# Editing a minibinder against a HicB-like antitoxin

The target was a HicB-like antitoxin domain-containing protein from the Terrabacteria group: MNYVYPAVFYEEDGKISVIFPDLGNLATFGDNVADAMRMAQDACGLHLFTALRDGEPLPASSPLSEINPAAILKDFEMESAADSAFVNMVLVDMTEYARQHSDKAVKKTLSIPMWLNTLCEEKSINFSKVLQDALLTKVQSL

The starting binder had 64 residues: METKKEKRRKLFEIIYKSMEEELQKLKEDSGGDPSEDQVKDIIKKFRKLIKKKFKEFDEEEEKQ

The two are predicted to dock like this:
Amino acid sequence: MNYVYPAVFYEEDGKISVIFPDLGNLATFGDNVADAMRMAQDACGLHLFTALRDGEPLPASSPLSEINPAAILKDFEMESAADSAFVNMVLVDMTEYARQHSDKAVKKTLSIPMWLNTLCEEKSINFSKVLQDALLTKVQSL
Amino acid sequence: METKKEKRRKLFEIIYKSMEEELQKLKEDSGGDPSEDQVKDIIKKFRKLIKKKFKEFDEEEEKQ
């Protein structure tokens, strides 16, 4: 289950700062662009995971064309960084984030038809992963 | 063994939860309708806190 949100990236004190305008101006930063992108994915995932866990609707994602980095930087008194600023979409796989973020697993005992179990075993299906993906999708659609 | 990436992610999570607590308290203190300026001030505070804590984390890792 994949989500994308635009983020503003800008240079600050030899590092790269990040702001998500659609996620309540959620902020993070990294040592360089690659690190900042990884930190942005983690921050976005945490924000979305918290919203899902609390039963909150996920924020709408703005198109890149609607993001004005200079205006956002002005709101945070960072106009001097406008020349280094750029906007990019940050992709988060929420199934992967939830698996990495949660250390606590709960066992559920389920029954499925024997013919389905046999097919899945023949194809080496990871039952837990498929179930988690399906449940996350269902929760989002409610 | 925890990687540097995992340690930084956990540090961010602690800071993020602290920010959420402050935003929730602001919401309660304002009757559910906090001003945009008050929300921006909290966000600016936490941006500065994130940078400070990650600088401290990086310096501590370099000493090891």

The site combined a hydrophobic patch, including target Leu26, Phe29, Met39 and Leu46, with acidic residues such as Glu12, Asp31 and Asp42. The binder's first helix met it through Arg8, Arg9, Phe12, Glu13 and Tyr16, and its second helix through residues from Ile43 to Asp58. All structures and effects were computed by a prediction model, with nothing measured in a lab. Each design was compared with the best so far, called the reference.

1. Y16S+I50A was predicted to destabilize the complex, so the starting binder remained the reference. Binder Tyr16 had rested against target Leu26, Leu46 and His47, hydrogen bonding to the histidine, while binder Ile50 had covered target Phe29. With both side chains shortened, the binder could not be placed reliably, probably because each helix had given up hydrophobic surface.

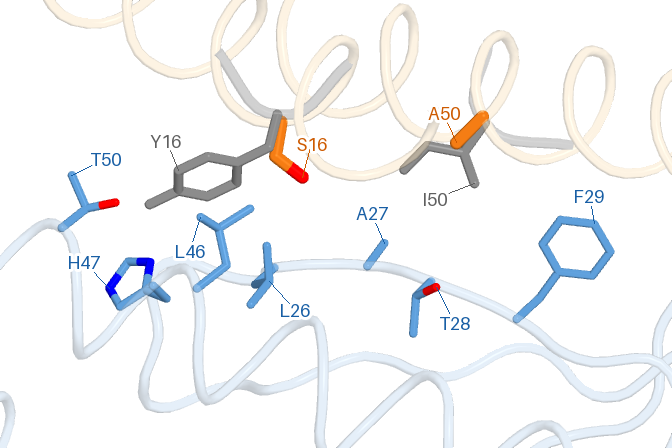
Y16S+I50A overlaid on the reference pose, with old side chains in gray, new ones in orange and target residues, including Leu26, Phe29 and His47, in blue. These views use one predicted model apiece and draw its polar contacts as dashes; the discussion ignores those that don't recur across predictions.

2. R8K+E13H was predicted to stabilize the complex greatly and became the reference. Binder Lys8 kept the salt bridge to target Asp31 but lost the one to Asp35. Binder His13 lay against target Leu46, as the glutamate had, and added hydrogen bonds to target Asp42 and Tyr97. Replacing a negative charge with a hydrogen bond donor beside an aspartate plausibly helped, although neither edit was tested alone.

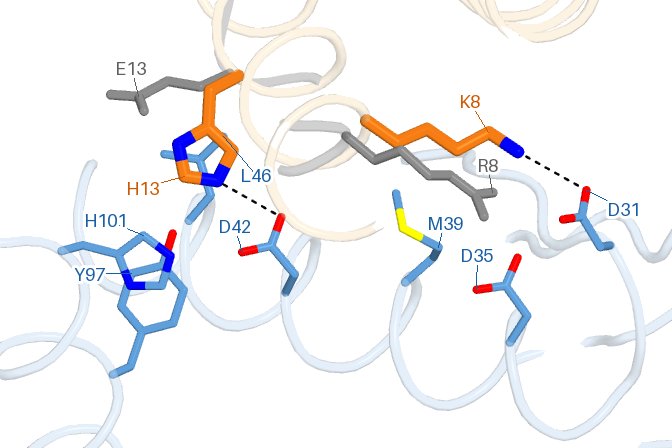
R8K and E13H near target Asp31, Asp35, Asp42, Leu46 and Tyr97.

3. R9L+D58K brought a large predicted destabilization and was dropped. Binder Arg9 had leaned on target Asp42 and hydrogen bonded to target His101. Binder Asp58 had paired with target Lys15, though it also sat near target Asp31. No dependable arrangement emerged, but leucine could not supply that hydrogen bond, nor lysine that salt bridge.

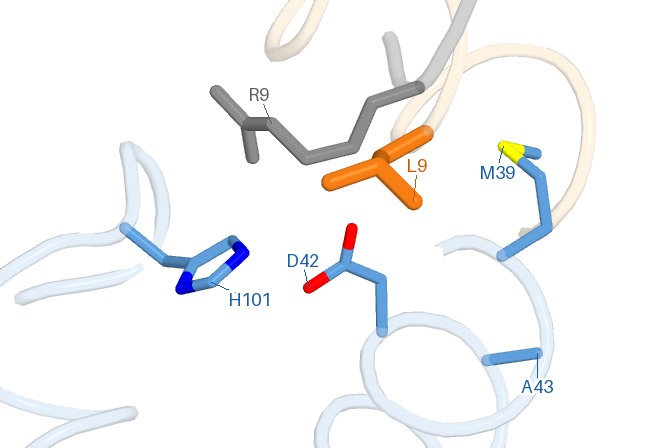
R9L beside target Met39, Asp42 and His101.

4. With R9N+R47M+K51H, the complex was predicted to be much less stable, and the reference stood. Binder Arg47 had hydrogen bonded to target Tyr10, paired with Glu12 and lain across Ala27, Phe29 and Phe76. Binder Lys51 had formed salt bridges with target Glu12 and Asp13. The new placement was uncertain, but taking positive charge away from this acidic edge was a likely cost, on top of any from replacing binder Arg9.

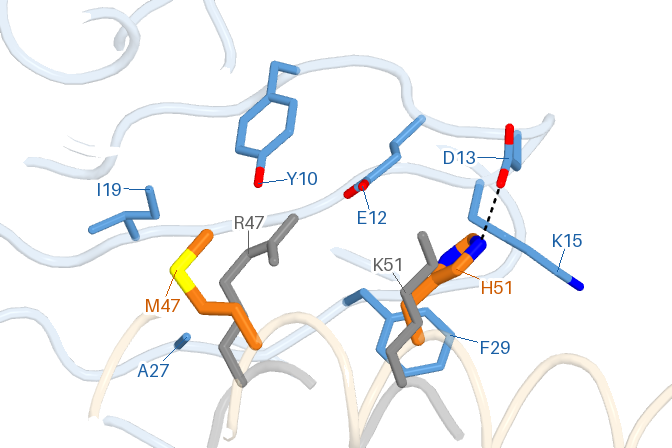
R47M and K51H with target Tyr10, Glu12, Asp13 and Phe29.

5. R9I+H13L+F54T strongly destabilized the modelled complex and was set aside. The first two edits removed the groups that had hydrogen bonded to target His101, Asp42 and Tyr97. The third removed a ring that had contacted target Phe29 and Met39. Polar and hydrophobic losses may both have mattered, and no clear binding position was found.

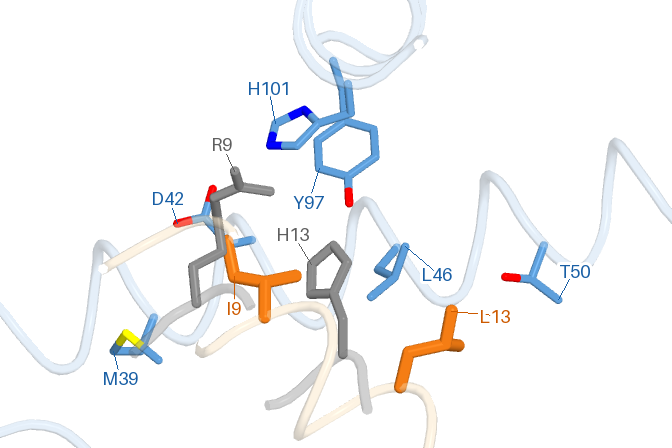
R9I and H13L near target Asp42, Leu46, Tyr97 and His101.

6. For K8R+H13Q+F54Y, the prediction was a sharp destabilization, leaving the reference unchanged. Arginine restored the starting residue at binder position 8, glutamine might have missed the hydrogen bonds of binder His13, and tyrosine added a hydroxyl to the ring beside target Phe29 and Met39. Without a trustworthy structure, the contacts could not explain why such modest edits cost so much.

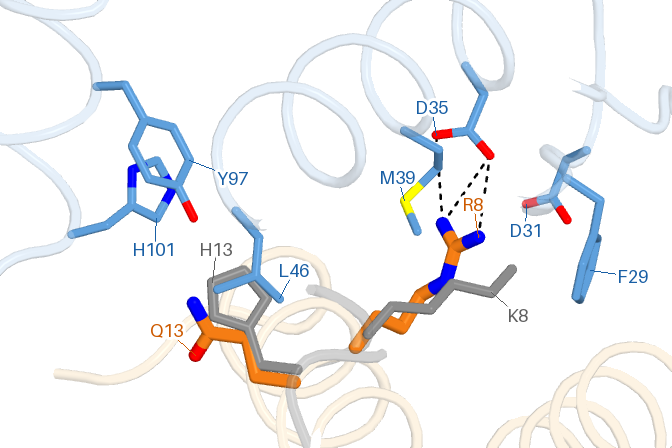
K8R and H13Q with target Asp31, Asp35, Leu46 and Tyr97.

7. F12W+D58K was predicted to destabilize the complex severely and was discarded. Binder Phe12 had nestled among target Thr28, Ala43 and Leu46, where tryptophan may have been too bulky. The charge reversal at binder position 58 also removed the partner of target Lys15, as in design 3. Either could explain why the binder found no settled position.

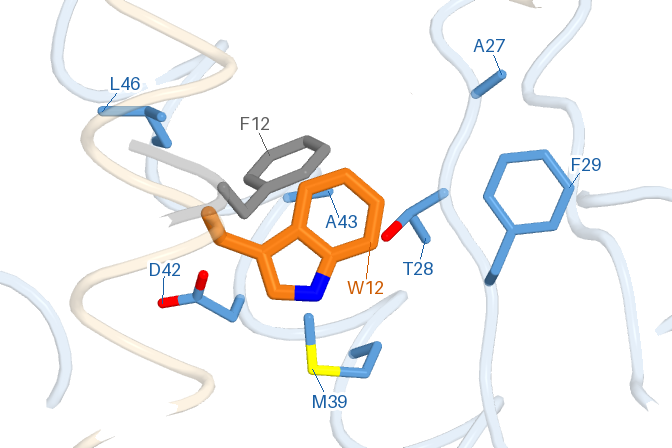
F12W overlaid on the reference pose, among target Thr28, Ala43 and Leu46.

8. I43Q+I50V stabilized the predicted complex, and both edits were carried forward. Binder Ile43 had simply touched target Asn25, whereas glutamine hydrogen bonded to it and to the backbone of target Gly24. Binder Val50 still reached target Phe29, and binder Phe46 gained contact with target Leu26. The benefit could have come from the new hydrogen bonds or from a closer fit of the second helix.

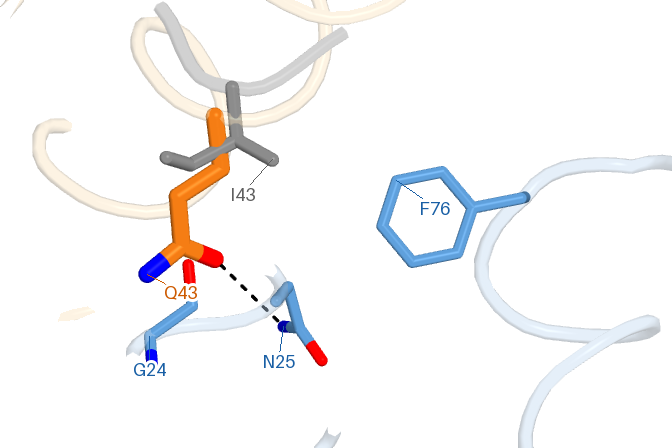
I43Q beside target Gly24, Asn25 and Phe76.

9. R9L+D58K, now made on the new reference, was predicted to destabilize the complex heavily and was not kept. This time the contacts could be read. Binder Leu9 lost the hydrogen bond to target His101 but lay against Met39 and Asp42. Binder Lys58 only grazed target Lys15, and binder Gln43 no longer packed against target Gly24. The broken salt bridge at binder position 58 was a plausible cause, though the two edits were not separated.

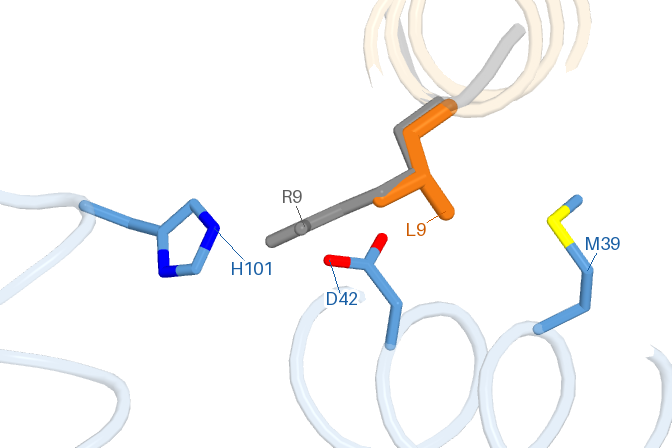
R9L with target Met39, Asp42 and His101.

10. A large predicted loss of stability followed H13V+Y16L+R47F, so the reference held. The original binder side chains had each combined packing with a hydrogen bond, to target Asp42, His47 and Tyr10 respectively. Their replacements could make none of those bonds, nor the salt bridge to target Glu12. The binder's position became unclear, suggesting that hydrophobic bulk alone was insufficient.

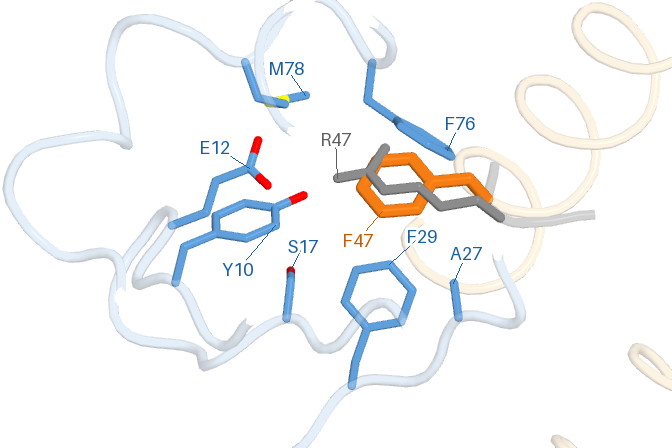
R47F among target Tyr10, Glu12, Phe29 and Phe76.

11. E20D+Q43L+F54L left the computed complex far less stable and was rejected. Binder Glu20 had formed a salt bridge with target Arg53, which a shorter aspartate might not reach. The leucines removed the amide bonded to target Gly24 and Asn25 and the ring against target Phe29 and Met39. No reliable placement was available to distinguish these costs.

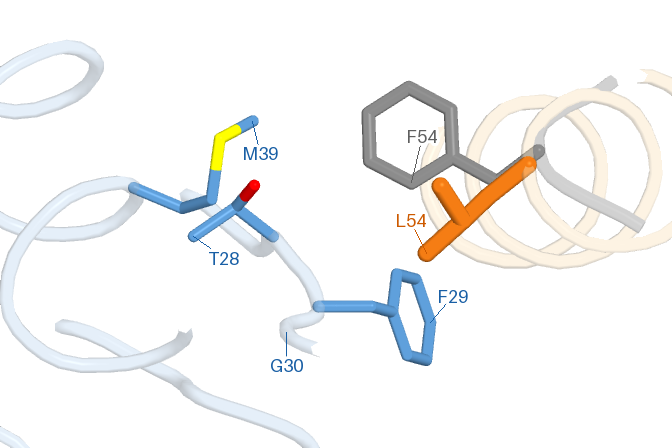
F54L overlaid on the reference pose, near target Phe29 and Met39.

12. R9K+H13Y was predicted to destabilize the complex, and neither edit was retained. Binder Lys9 still touched target Asp42 but lost His101, while binder Tyr13 kept target Leu46 but lost the hydrogen bond to Asp42. Preserving a charge and a ring was apparently not enough, perhaps because the hydrogen bonding groups now had a different reach.

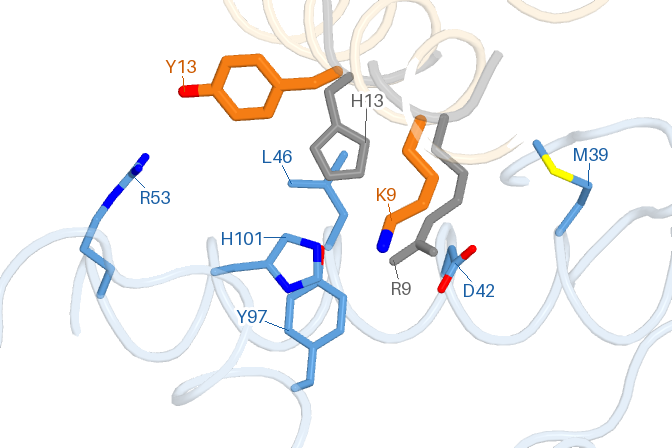
R9K and H13Y beside target Asp42, Leu46 and His101.

13. K8E+Y16V+R47M greatly destabilized the complex in the prediction and went no further. Glutamate put a negative charge where binder Lys8 had paired with target Asp31, inviting repulsion. Valine lacked the reach and hydroxyl of binder Tyr16, and methionine lacked the charged tip of binder Arg47. Any of these could have contributed, and the binding geometry was unresolved.

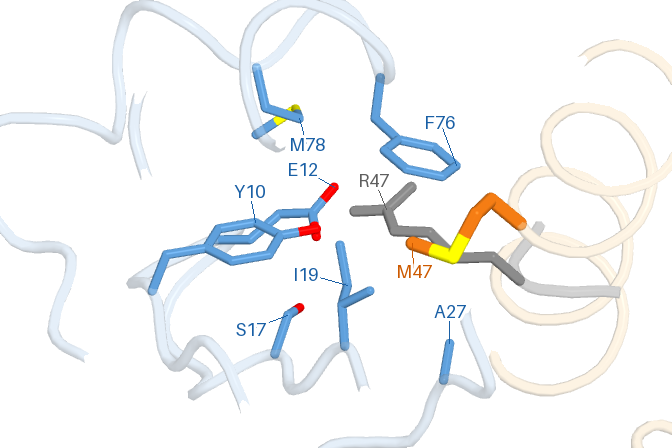
R47M near target Tyr10, Glu12, Ala27 and Phe76.

14. Y16E+F54Y was predicted to be strongly destabilizing, and the reference stayed. Binder Glu16 still hydrogen bonded to target His47 but no longer covered Leu46 or Thr50, while binder Tyr54 kept the phenylalanine's partners. Contacts shifted along the first helix, where binder Lys8 lost its salt bridge to target Asp31 and binder Lys5 gained one to target Asp42. This suggested that position 16 needed its ring, although the added hydroxyl at 54 could also have hurt.

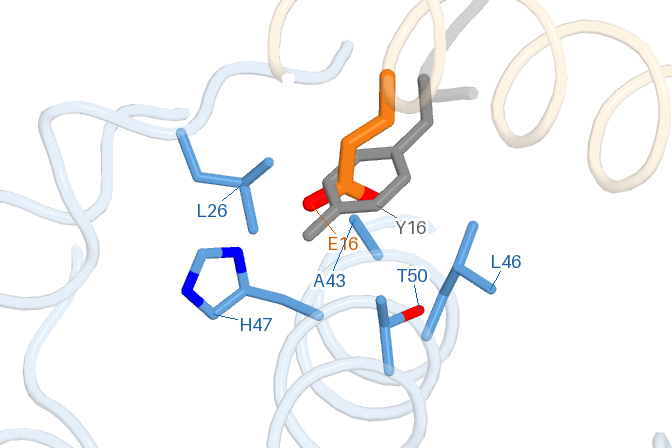
Y16E among target Leu26, Leu46, His47 and Thr50.

15. R9L+Q43M+K51Y was predicted to stabilize the complex and became the reference. Binder Leu9 settled against target Met39 and Asp42, and binder Met43 exchanged hydrogen bonds for packing against target Gly24 and Leu26. Binder Tyr51 gave up the lysine's salt bridges but hydrogen bonded to target Asp13 and stayed on Phe29. Binder Lys27 also gained a salt bridge to target Glu56. Better hydrophobic coverage may have outweighed the polar losses. Since R9L was tolerated here, D58K became the likelier culprit in designs 3 and 9.

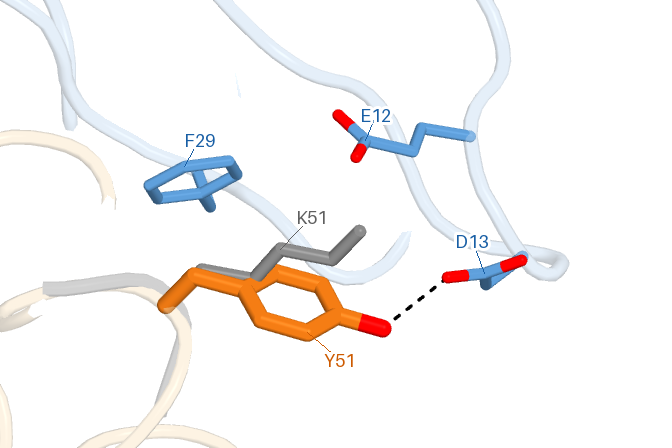
K51Y beside target Glu12, Asp13 and Phe29.

16. K17A+M43Q left the predicted stability essentially unchanged, so the reference was kept. Binder position 17 had no consistent target contact with either side chain. Binder Gln43 recovered its hydrogen bonds to target Gly24 and Asn25 while giving up Leu26, and binder Lys27 lost its salt bridge. Glutamine and methionine thus seemed comparable here, hinting that the gain in design 15 owed more to R9L or K51Y.

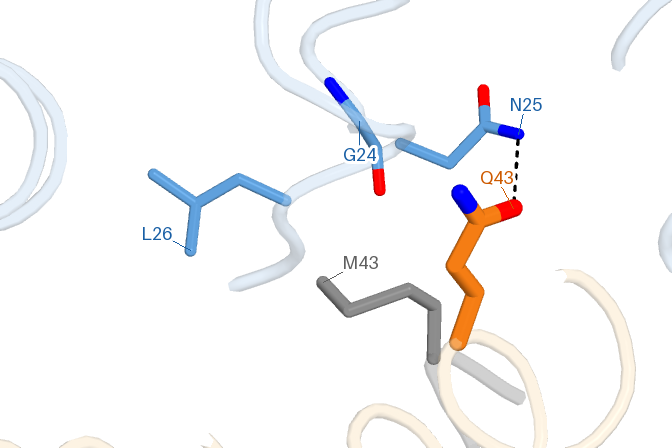
M43Q with target Gly24, Asn25 and Leu26.

The best binder overall was design 15, which carried R8K+R9L+E13H+I43M+I50V+K51Y and was predicted to form a far more stable complex than the start, with a confidently modelled interface: METKKEKKLKLFHIIYKSMEEELQKLKEDSGGDPSEDQVKDIMKKFRKLVYKKFKEFDEEEEKQ

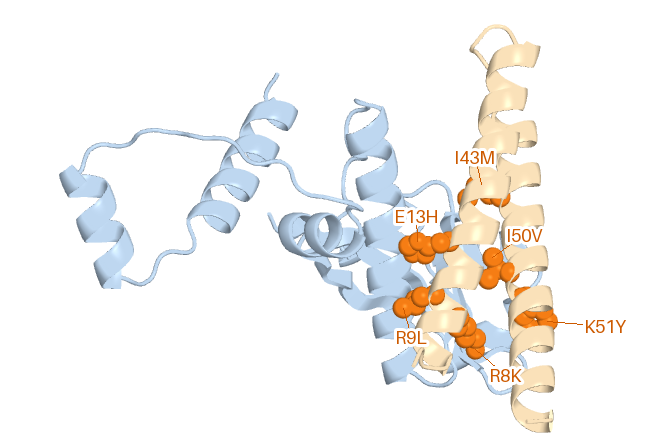
The whole final complex, with the target in pale blue, the binder in pale orange and the side chains that differ from the start as orange spheres.

The predictions favored a hydrophobic centre bordered by well-matched polar groups, though edits always came in combination, so each position's role was inferred. On the binder's first helix, that meant Phe12 against target Ala43 and Leu46, Tyr16 both packing and hydrogen bonding at target His47, and His13 bonding to target Asp42. Around them, binder Lys8 and Glu20 complemented target Asp31 and Arg53, and position 9 accepted leucine or arginine.

On the second helix, the predictions favored binder Arg47 reaching target Tyr10 and Glu12, with binder Val50, Tyr51 and Phe54 gathered around target Phe29. Binder position 43 could take methionine or glutamine, and position 58 appeared to need an acid facing target Lys15. The binder edits to avoid, on this evidence, were reversing the charge at 8 or 58, removing it at 47, enlarging Phe12, and replacing His13, Tyr16 or Phe54.